Shaping a minibinder against a hydrolase from Acinetobacter baumannii

Our target is an SGNH/GDSL hydrolase family protein from Acinetobacter baumannii. The site is a largely hydrophobic surface formed by helices, strands and the loops around them, and our binder is a 71-residue miniprotein. Every structure and binding effect here comes from a predictive model, with none measured at the bench.

Here is the target: GKATLNDLDRTLTLEAARWAFWTLKKNFPNAVCFYANPLQRASADSTELAPLVDGLSKMALRYGFTLIDQHHECGIIRDLETGSQHLYLTDGLHPNTAGRILQANYIVSKVVSRMTF

And here is the starting design: NFKKEFNDYQNRQAEDIYNELKKQGYDKKAKKFKKQYKRFMRRFGGLDFSDDDYETLYKALNFSLPEYRNQ

Computed backbone of the complex, before any changes:
């Protein structure tokens, strides 16, 4: 089948991300750096998002970033946000109050885990 | 102009993390996080990045999902 424009865009995005992660670690080799990947969302193109999220997340890990894996670990899943069901995403994209609590708890737990002082 | 976009995005994320640390009772960690973030941004802003470099940084760190902005 014919390759889509999304396939080309993913390649260019991954190379830009590699440069960005390398540049941050090159200039701040002793810093703890975080990369937060995107939430799942209800839109029809959400299933096409996963390969890009996976590639970006692996790139961040390659360069020593601490991954805040919102896409997989915060508890917001597309299957609960499609149709008329909007458990955590008001419009299938933006977190409501309950969704913001899930995100915040997850993000804080990851940040605190790297603060050993 | 991408310097502004990058800085605004990073500052918003850092403010959200700071506020949530305080809300959850991590007052010492919140203060240290804020101090370390301010130091990072000052040192980062002193690097000789072009506007094209900032465009790449902003798009790579906020790429493909530009409408996601809130936590």
């Amino acid at each position: 089948g014919k390759a889509t424009l999304n396939d080309l865009d993913r390649t260019l995005t991954l190379e830009a991300a590699r440069w960005a992660f390398w540049t941050l670690k090159k200039n701040f080799p002793n810093a703890v750096c975080f990369y937060a990947n995107p939430l799942q969302r209800a839109s029809a193109d959400s299933t096409e998002l996963a390969p890009l999220v996976d590639g970006l997340s692996k790139m961040a890990l390659r360069y020593g970033f601490t991954l805040i894996d919102q896409h997989h670990e915060c508890g917001i899943i597309r299957d609960l946000e499609t149709g008329s069901q909007h458990l955590y995403l008001t419009d299938g994209l933006h977190p409501n109050t309950a969704g913001r609590i899930l995100q915040a708890n997850y993000i804080v737990s990851k940040v605190v885990s790297r603060m050993t002082f | 102009n991408f310097k502004k976009e990058f800085n605004d995005y990073q500052n918003r994320q850092a403010e959200d993390i700071y506020n949530e640390l305080k809300k959850q009772g991590y007052d010492k960690k919140a203060k240290k996080f804020k101090k370390q973030y301010k130091r990072f941004m000052r040192r980062f802003g002193g690097l000789d990045f072009s506007d094209d470099d900032y465009e790449t940084l902003y798009k790579a760190l906020n790429f493909s999902l530009p409408e996601y902005r809130n936590q």

We compare each variant with the current lead, the best design so far. Substituted residues always belong to the binder, and the residues they touch belong to the target.

We begin with proline in place of Glu20, arginine in place of Lys29 and lysine in place of Leu47. Glu20 rests on the target's Ala104 and Val108, Lys29 on Val112, Met115 and Phe117, and Leu47 on Asn27 and Phe28. Compared with the starting design, this variant is predicted to reduce affinity sharply. No reliable complex emerges. Proline may disrupt the first helix, though we cannot separate the three effects.

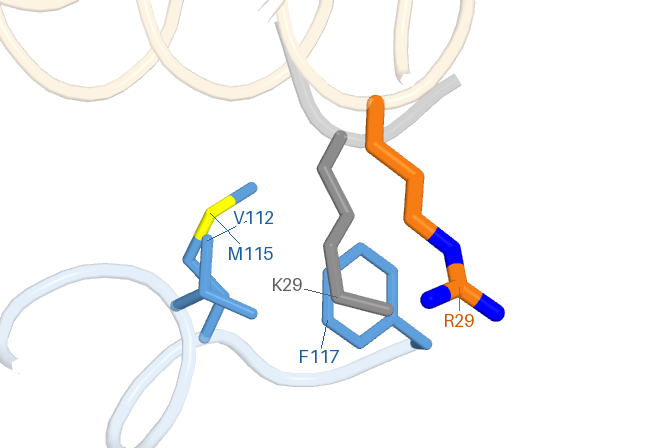
Arginine in place of Lys29 near the target's Val112, Met115 and Phe117, with the old side chain gray, the new one orange and target residues blue. Throughout, dashed lines are the polar contacts of just the one model drawn; the text follows the consensus of the predictions, so the two can differ.

Now take isoleucine in place of both Glu20, which lies on Ala104 and Val108, and Thr56, which lies on Ala16 and Trp19. With these in place, predicted binding falls. The binder shifts, yet both positions keep their partners, so the contacts leave the loss unexplained.

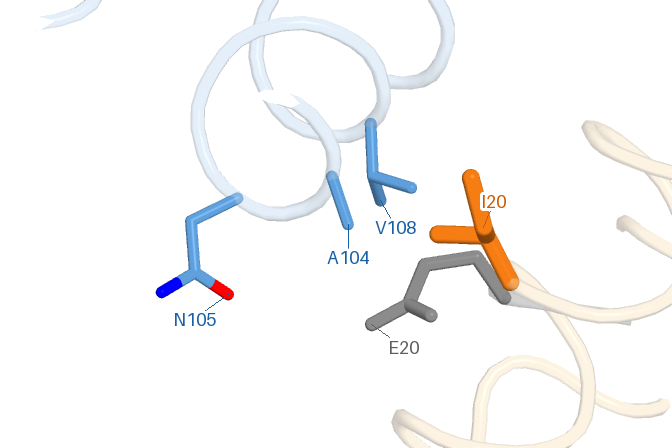
Isoleucine in place of Glu20, beside the target's Ala104, Asn105 and Val108.

Next come aspartate in place of Glu15, valine in place of Ala60 and asparagine in place of Leu61. Glu15 has no stable partner, Ala60 touches Ala16 and Ala17, and Leu61 touches Phe21. This variant's predicted engagement with the target intensifies, and it becomes the current lead. Val60 reaches Ala17 and Phe21, while Asp15 and Asn61 make no lasting contact. Valine may fill this hydrophobic spot better than alanine, but the gain belongs to the trio.

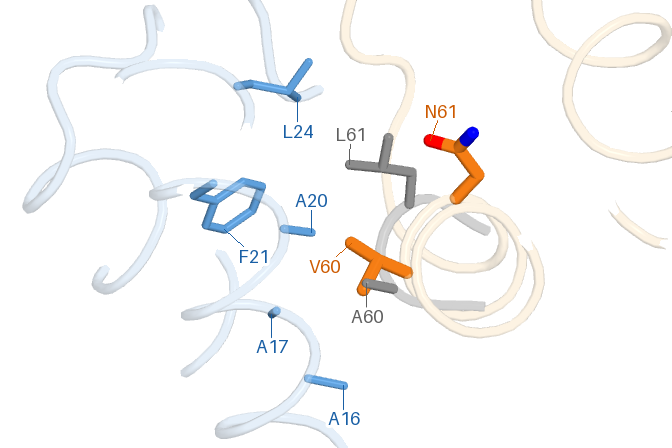
Valine in place of Ala60 and asparagine in place of Leu61, with the target's Ala16, Ala17, Ala20, Phe21 and Leu24.

Consider glutamate in place of Leu65, a loop residue lying against the target's Ala36. The model has this variant binding much more loosely. The binder moves, and Glu65 only grazes Leu39, Gln70 and Gln103. A charge is probably a poor exchange for leucine's nonpolar contact.

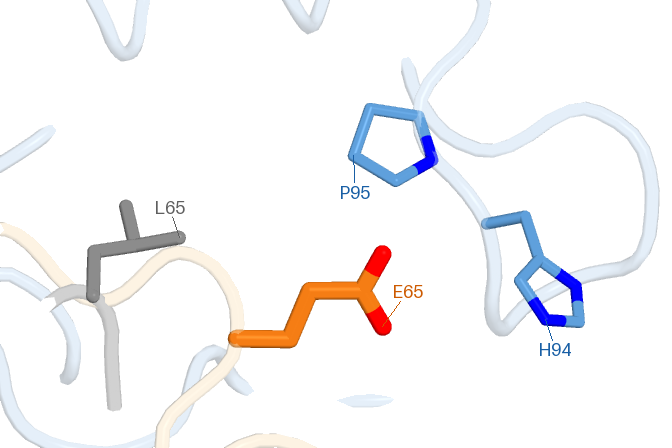
Glutamate in place of Leu65 near the target's His94 and Pro95, with the old binder overlaid on the new pose.

We turn to asparagine in place of Phe40, whose ring extends from the second helix onto Leu24 and Phe28. When it enters the current lead, predicted binding declines. Asn40 just brushes Phe28, and the binder's Lys29 trades side-chain contacts for a hydrogen bond to the backbone of Val112. A small polar group apparently cannot cover what the ring covered.

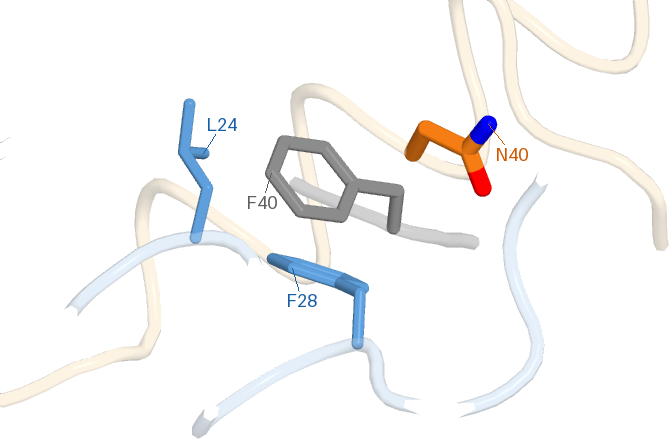
Asparagine in place of Phe40, with the target's Leu24 and Phe28.

Now we have glutamine in place of Lys29, glutamine in place of Tyr68 and lysine in place of Arg69. Lys29 lies along Val112, Met115 and Phe117, hydrogen bonding to the last one's backbone. In the tail, Tyr68 touches Phe28 and Ala31, and Arg69 skims Asn30 and Val32. Against the current lead, the set is predicted to reduce affinity. Gln29 loses Val112 and the hydrogen bond, Gln68 moves to Phe34, and Lys69 meets Cys33. Giving up lysine's reach or tyrosine's ring could each contribute.

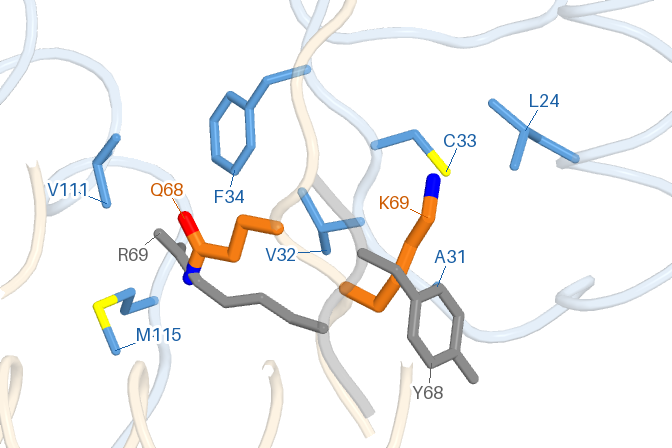
Glutamine in place of Tyr68 and lysine in place of Arg69, near the target's Ala31, Val32, Cys33 and Phe34.

Take tyrosine in place of Phe33 together with methionine in place of Phe63. Phe33, in the second helix, grazes Met115, while Phe63, in the binder's strand, sits against Thr13 and Leu52. With both in place, predicted binding falls steeply. The pose changes, Tyr33 still only grazes Met115, and Met63 finds no stable partner. The lost ring at 63 is a plausible cause, though the added hydroxyl may matter too.

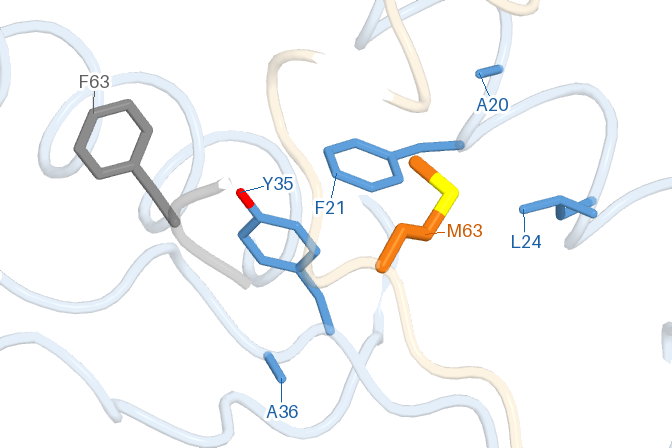
Methionine in place of Phe63 near the target's Phe21, Tyr35 and Ala36, with the old binder overlaid on the new pose.

Then there is methionine in place of Phe49, a loop residue resting on Trp19 and Thr23. This variant's engagement with the target is expected to fade greatly. Met49 holds neither contact, and the binder shifts. A flat, rigid ring probably suits the tryptophan better than a flexible chain does.

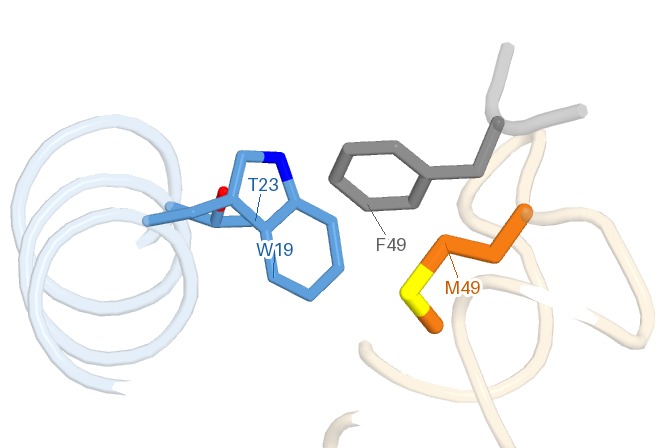
Methionine in place of Phe49, with the target's Trp19 and Thr23.

What about lysine in place of Phe33, which has only that light touch on Met115? The variant is predicted to bind far more loosely, and the model cannot place it with any certainty. So slight a contact hardly explains this. Perhaps the ring supports the binder's own fold.

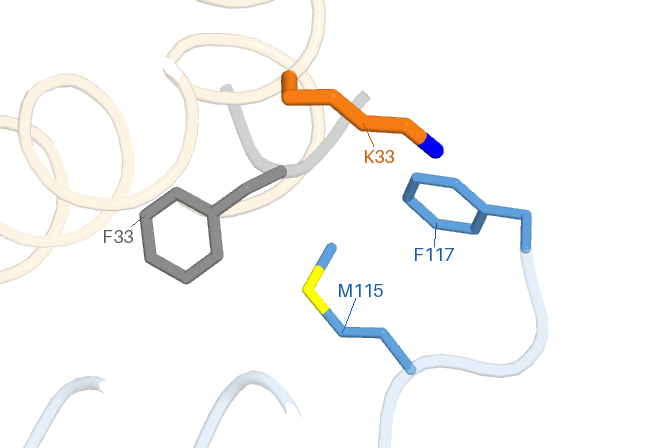
Lysine in place of Phe33 near the target's Met115 and Phe117, with the variant overlaid on the earlier pose.

Next is glutamate in place of Arg43, which leans from the second helix onto Phe28. When it is introduced, predicted binding improves, and we carry it forward. Glu43 still touches Phe28, but the binder resettles, bringing its Tyr9 against the target's Ala3, Thr4 and Leu5. The benefit may come from that repositioning, since no new salt bridge appears.

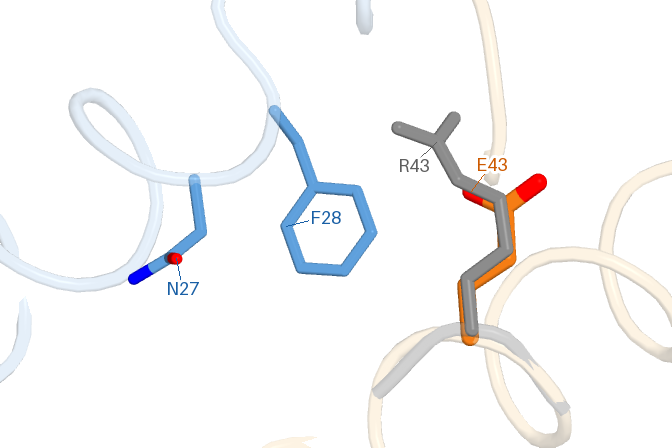
Glutamate in place of Arg43, with the target's Asn27 and Phe28.

Now consider alanine in place of Val60 and leucine in place of Asn62. Val60 by now nestles among Leu12, Ala17, Ala20, Phe21 and Tyr35, and Asn62 touches Tyr35. Compared with the current lead, the pair is predicted to reduce affinity. In a shifted pose, Leu62 reaches Phe21, Leu24 and Tyr35, while Ala60 is left with a backbone hydrogen bond to Tyr35. This fits the idea that valine fills a hollow, although again it does not change alone.

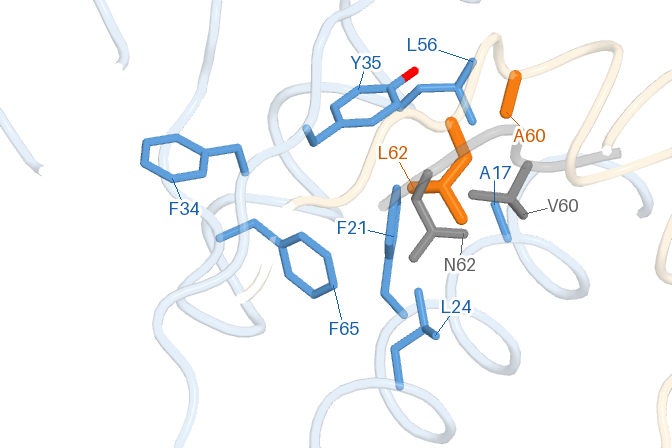
Alanine in place of Val60 and leucine in place of Asn62, near the target's Ala17, Phe21, Leu24 and Tyr35.

We move to leucine in place of both Phe49 and Phe63. Phe49 covers Trp19 and Thr23, and Phe63 now touches Phe34 and Ile68, its backbone hydrogen bonded to that of Phe34. With the leucines in place, computed binding falls. Leu49 has no lasting contact, and Leu63 leaves the strand pairing for Pro38. As with methionine, hydrophobicity alone seems not to replace these rings.

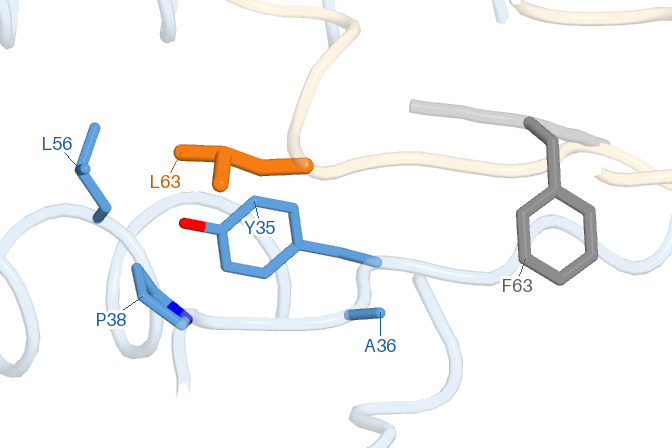
Leucine in place of Phe63 near the target's Tyr35, Ala36 and Pro38, with the old binder overlaid on the new pose.

Here is aspartate in place of Pro66, a loop residue that brushes Ala31. The variant's predicted engagement fades dramatically. Asp66 finds no stable partner, the binder moves, and its Tyr9 loses Ala3, Thr4 and Leu5. Proline's rigidity may help hold the neighboring strand in position.

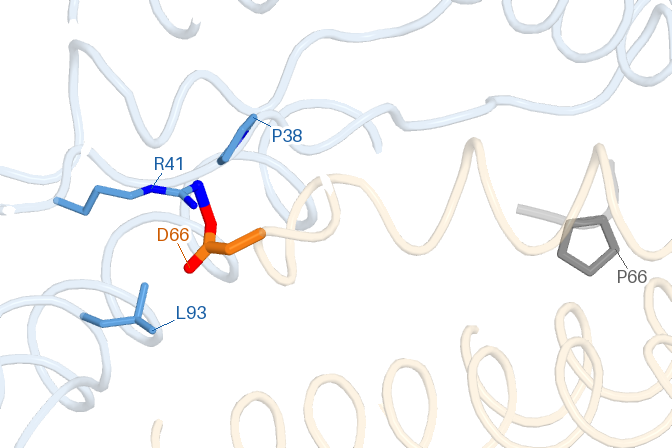
Aspartate in place of Pro66 near the target's Pro38, Arg41 and Leu93, with the old binder overlaid on the new pose.

Take glutamate in place of Gln24, which hydrogen bonds to Asn105, along with alanine in place of Ser64, which touches Cys33 from the strand. The model has this variant binding more tightly, and it takes over as the current lead. Glu24 only skims Asn105 and Val108, but Ala64 touches both Phe28 and Cys33, and the binder's Asn61 gains a backbone hydrogen bond with Ala36. A small nonpolar group may let the strand sit more snugly, though neither substitution is tested alone.

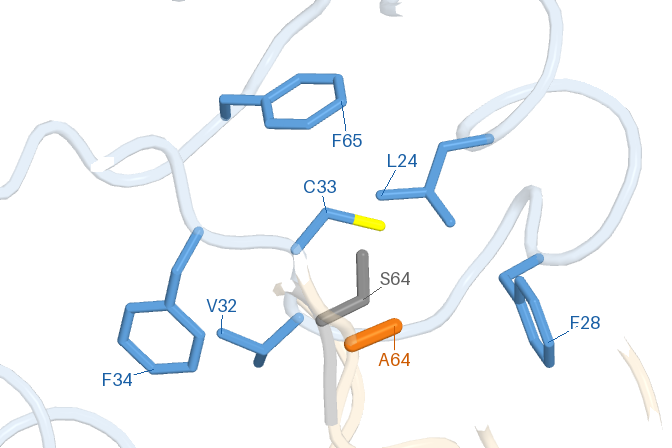
Alanine in place of Ser64, near the target's Phe28, Val32, Cys33 and Phe34.

We return to the first helix with lysine in place of Glu20, which still lies on Ala104 and Val108. When it is introduced, predicted binding declines sharply. Lys20 keeps only Val108, the binder shifts, and its Asn61 loses the bond to Ala36. Charge reversal may contribute, but neutral replacements also appear in weaker variants, so glutamate's shape could matter as well.

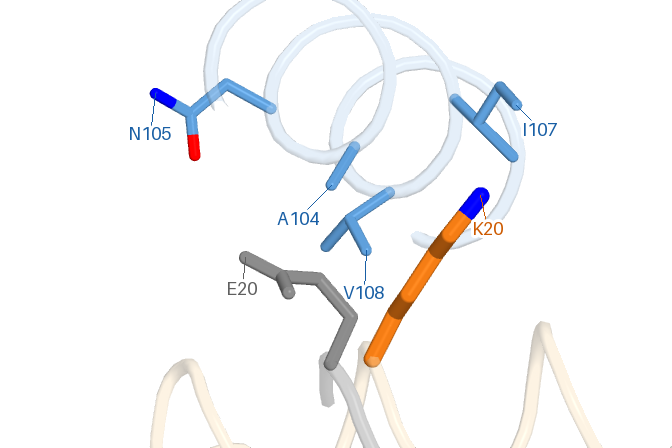
Lysine in place of Glu20, with the target's Ala104, Asn105, Ile107 and Val108.

Now combine phenylalanine in place of Leu21, methionine in place of Phe49 and leucine in place of Phe63. Leu21 touches Val108, Phe49 covers Trp19 and Thr23, and Phe63 meets Phe34 and Ile68. Relative to the current lead, this is predicted to reduce affinity severely, and no dependable pose results. Met49 was already costly alone, so we learn little about position 21.

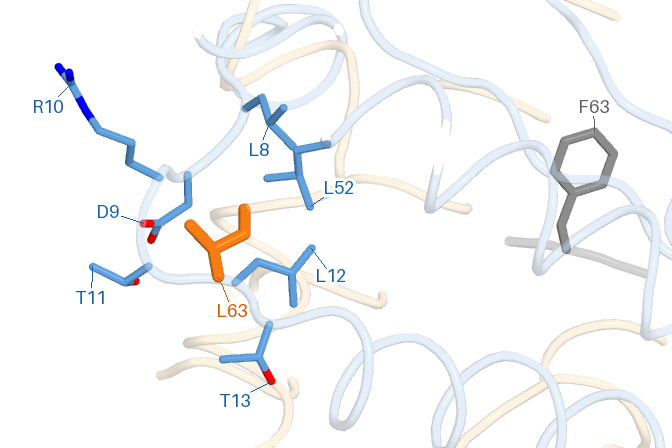
Leucine in place of Phe63 near the target's Leu12, Thr13 and Leu52, with the variant overlaid on the earlier pose.

Next, methionine in place of Leu21, the partner of Val108, comes with phenylalanine in place of Leu57, which rests on Trp19 and Ala20 from the third helix. With these in place, predicted binding falls a long way, and the model settles on no clear arrangement. A ring may crowd position 57, or position 21 may need leucine's shape.

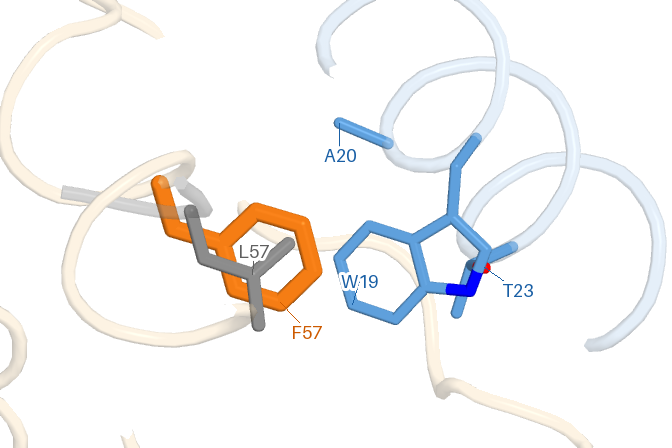
Phenylalanine in place of Leu57 near the target's Trp19, Ala20 and Thr23, with the variant overlaid on the earlier pose.

Consider leucine in place of Ala64, which sits against Phe28 and Cys33. This variant's engagement is expected to fade markedly. Leu64 meets Leu24 instead, and in the shifted pose the binder's Phe33, Phe40 and Phe44 each lose a contact. The space that accepts serine or alanine is probably too tight for leucine.

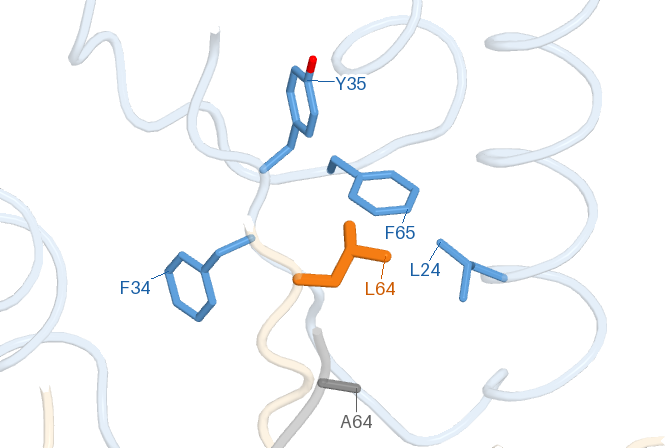
Leucine in place of Ala64 near the target's Leu24, Phe34, Tyr35 and Phe65, with the old binder overlaid on the new pose.

The best design overall therefore carries Asp15, Glu24, Glu43, Val60, Asn61 and Ala64. It is predicted to bind far better than the starting design, with a confidently modelled interface.

Its sequence is: NFKKEFNDYQNRQADDIYNELKKEGYDKKAKKFKKQYKRFMREFGGLDFSDDDYETLYKVNNFALPEYRNQ

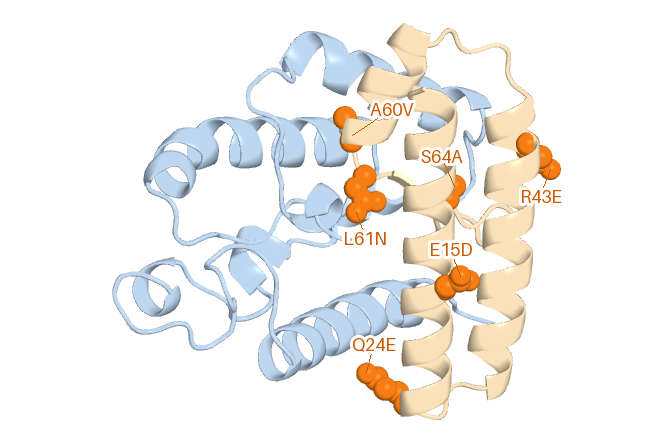
The final complex, with the target pale blue, the binder pale orange and side chains that differ from the start as orange spheres.

So what does this target want? The predictions favor aromatic rings on its hydrophobic patches: the binder's Phe40 over Leu24 and Phe28, Phe49 on Trp19, and Phe63 against Phe34 and Ile68. Phe44 and Leu57 also line this face, though neither is tested alone. Along the target's helix bearing Val108, the predictions favor keeping the binder's Glu20 and Phe33, with Leu21 and Lys29 less firmly supported.

They also favor a close fit around the binder's strand, whose backbone, with the flanking loops, hydrogen bonds to the target's Asn30, Val32, Phe34 and Ala36. That means valine at binder position 60 and alanine at 64, both gained alongside other substitutions, followed by Leu65 and Pro66. At 43, glutamate is preferred to arginine. The predictions argue against trading those rings for flexible or polar side chains, adding bulk at 64, and placing lysine at 20 or 33 or an acidic residue at 65 or 66.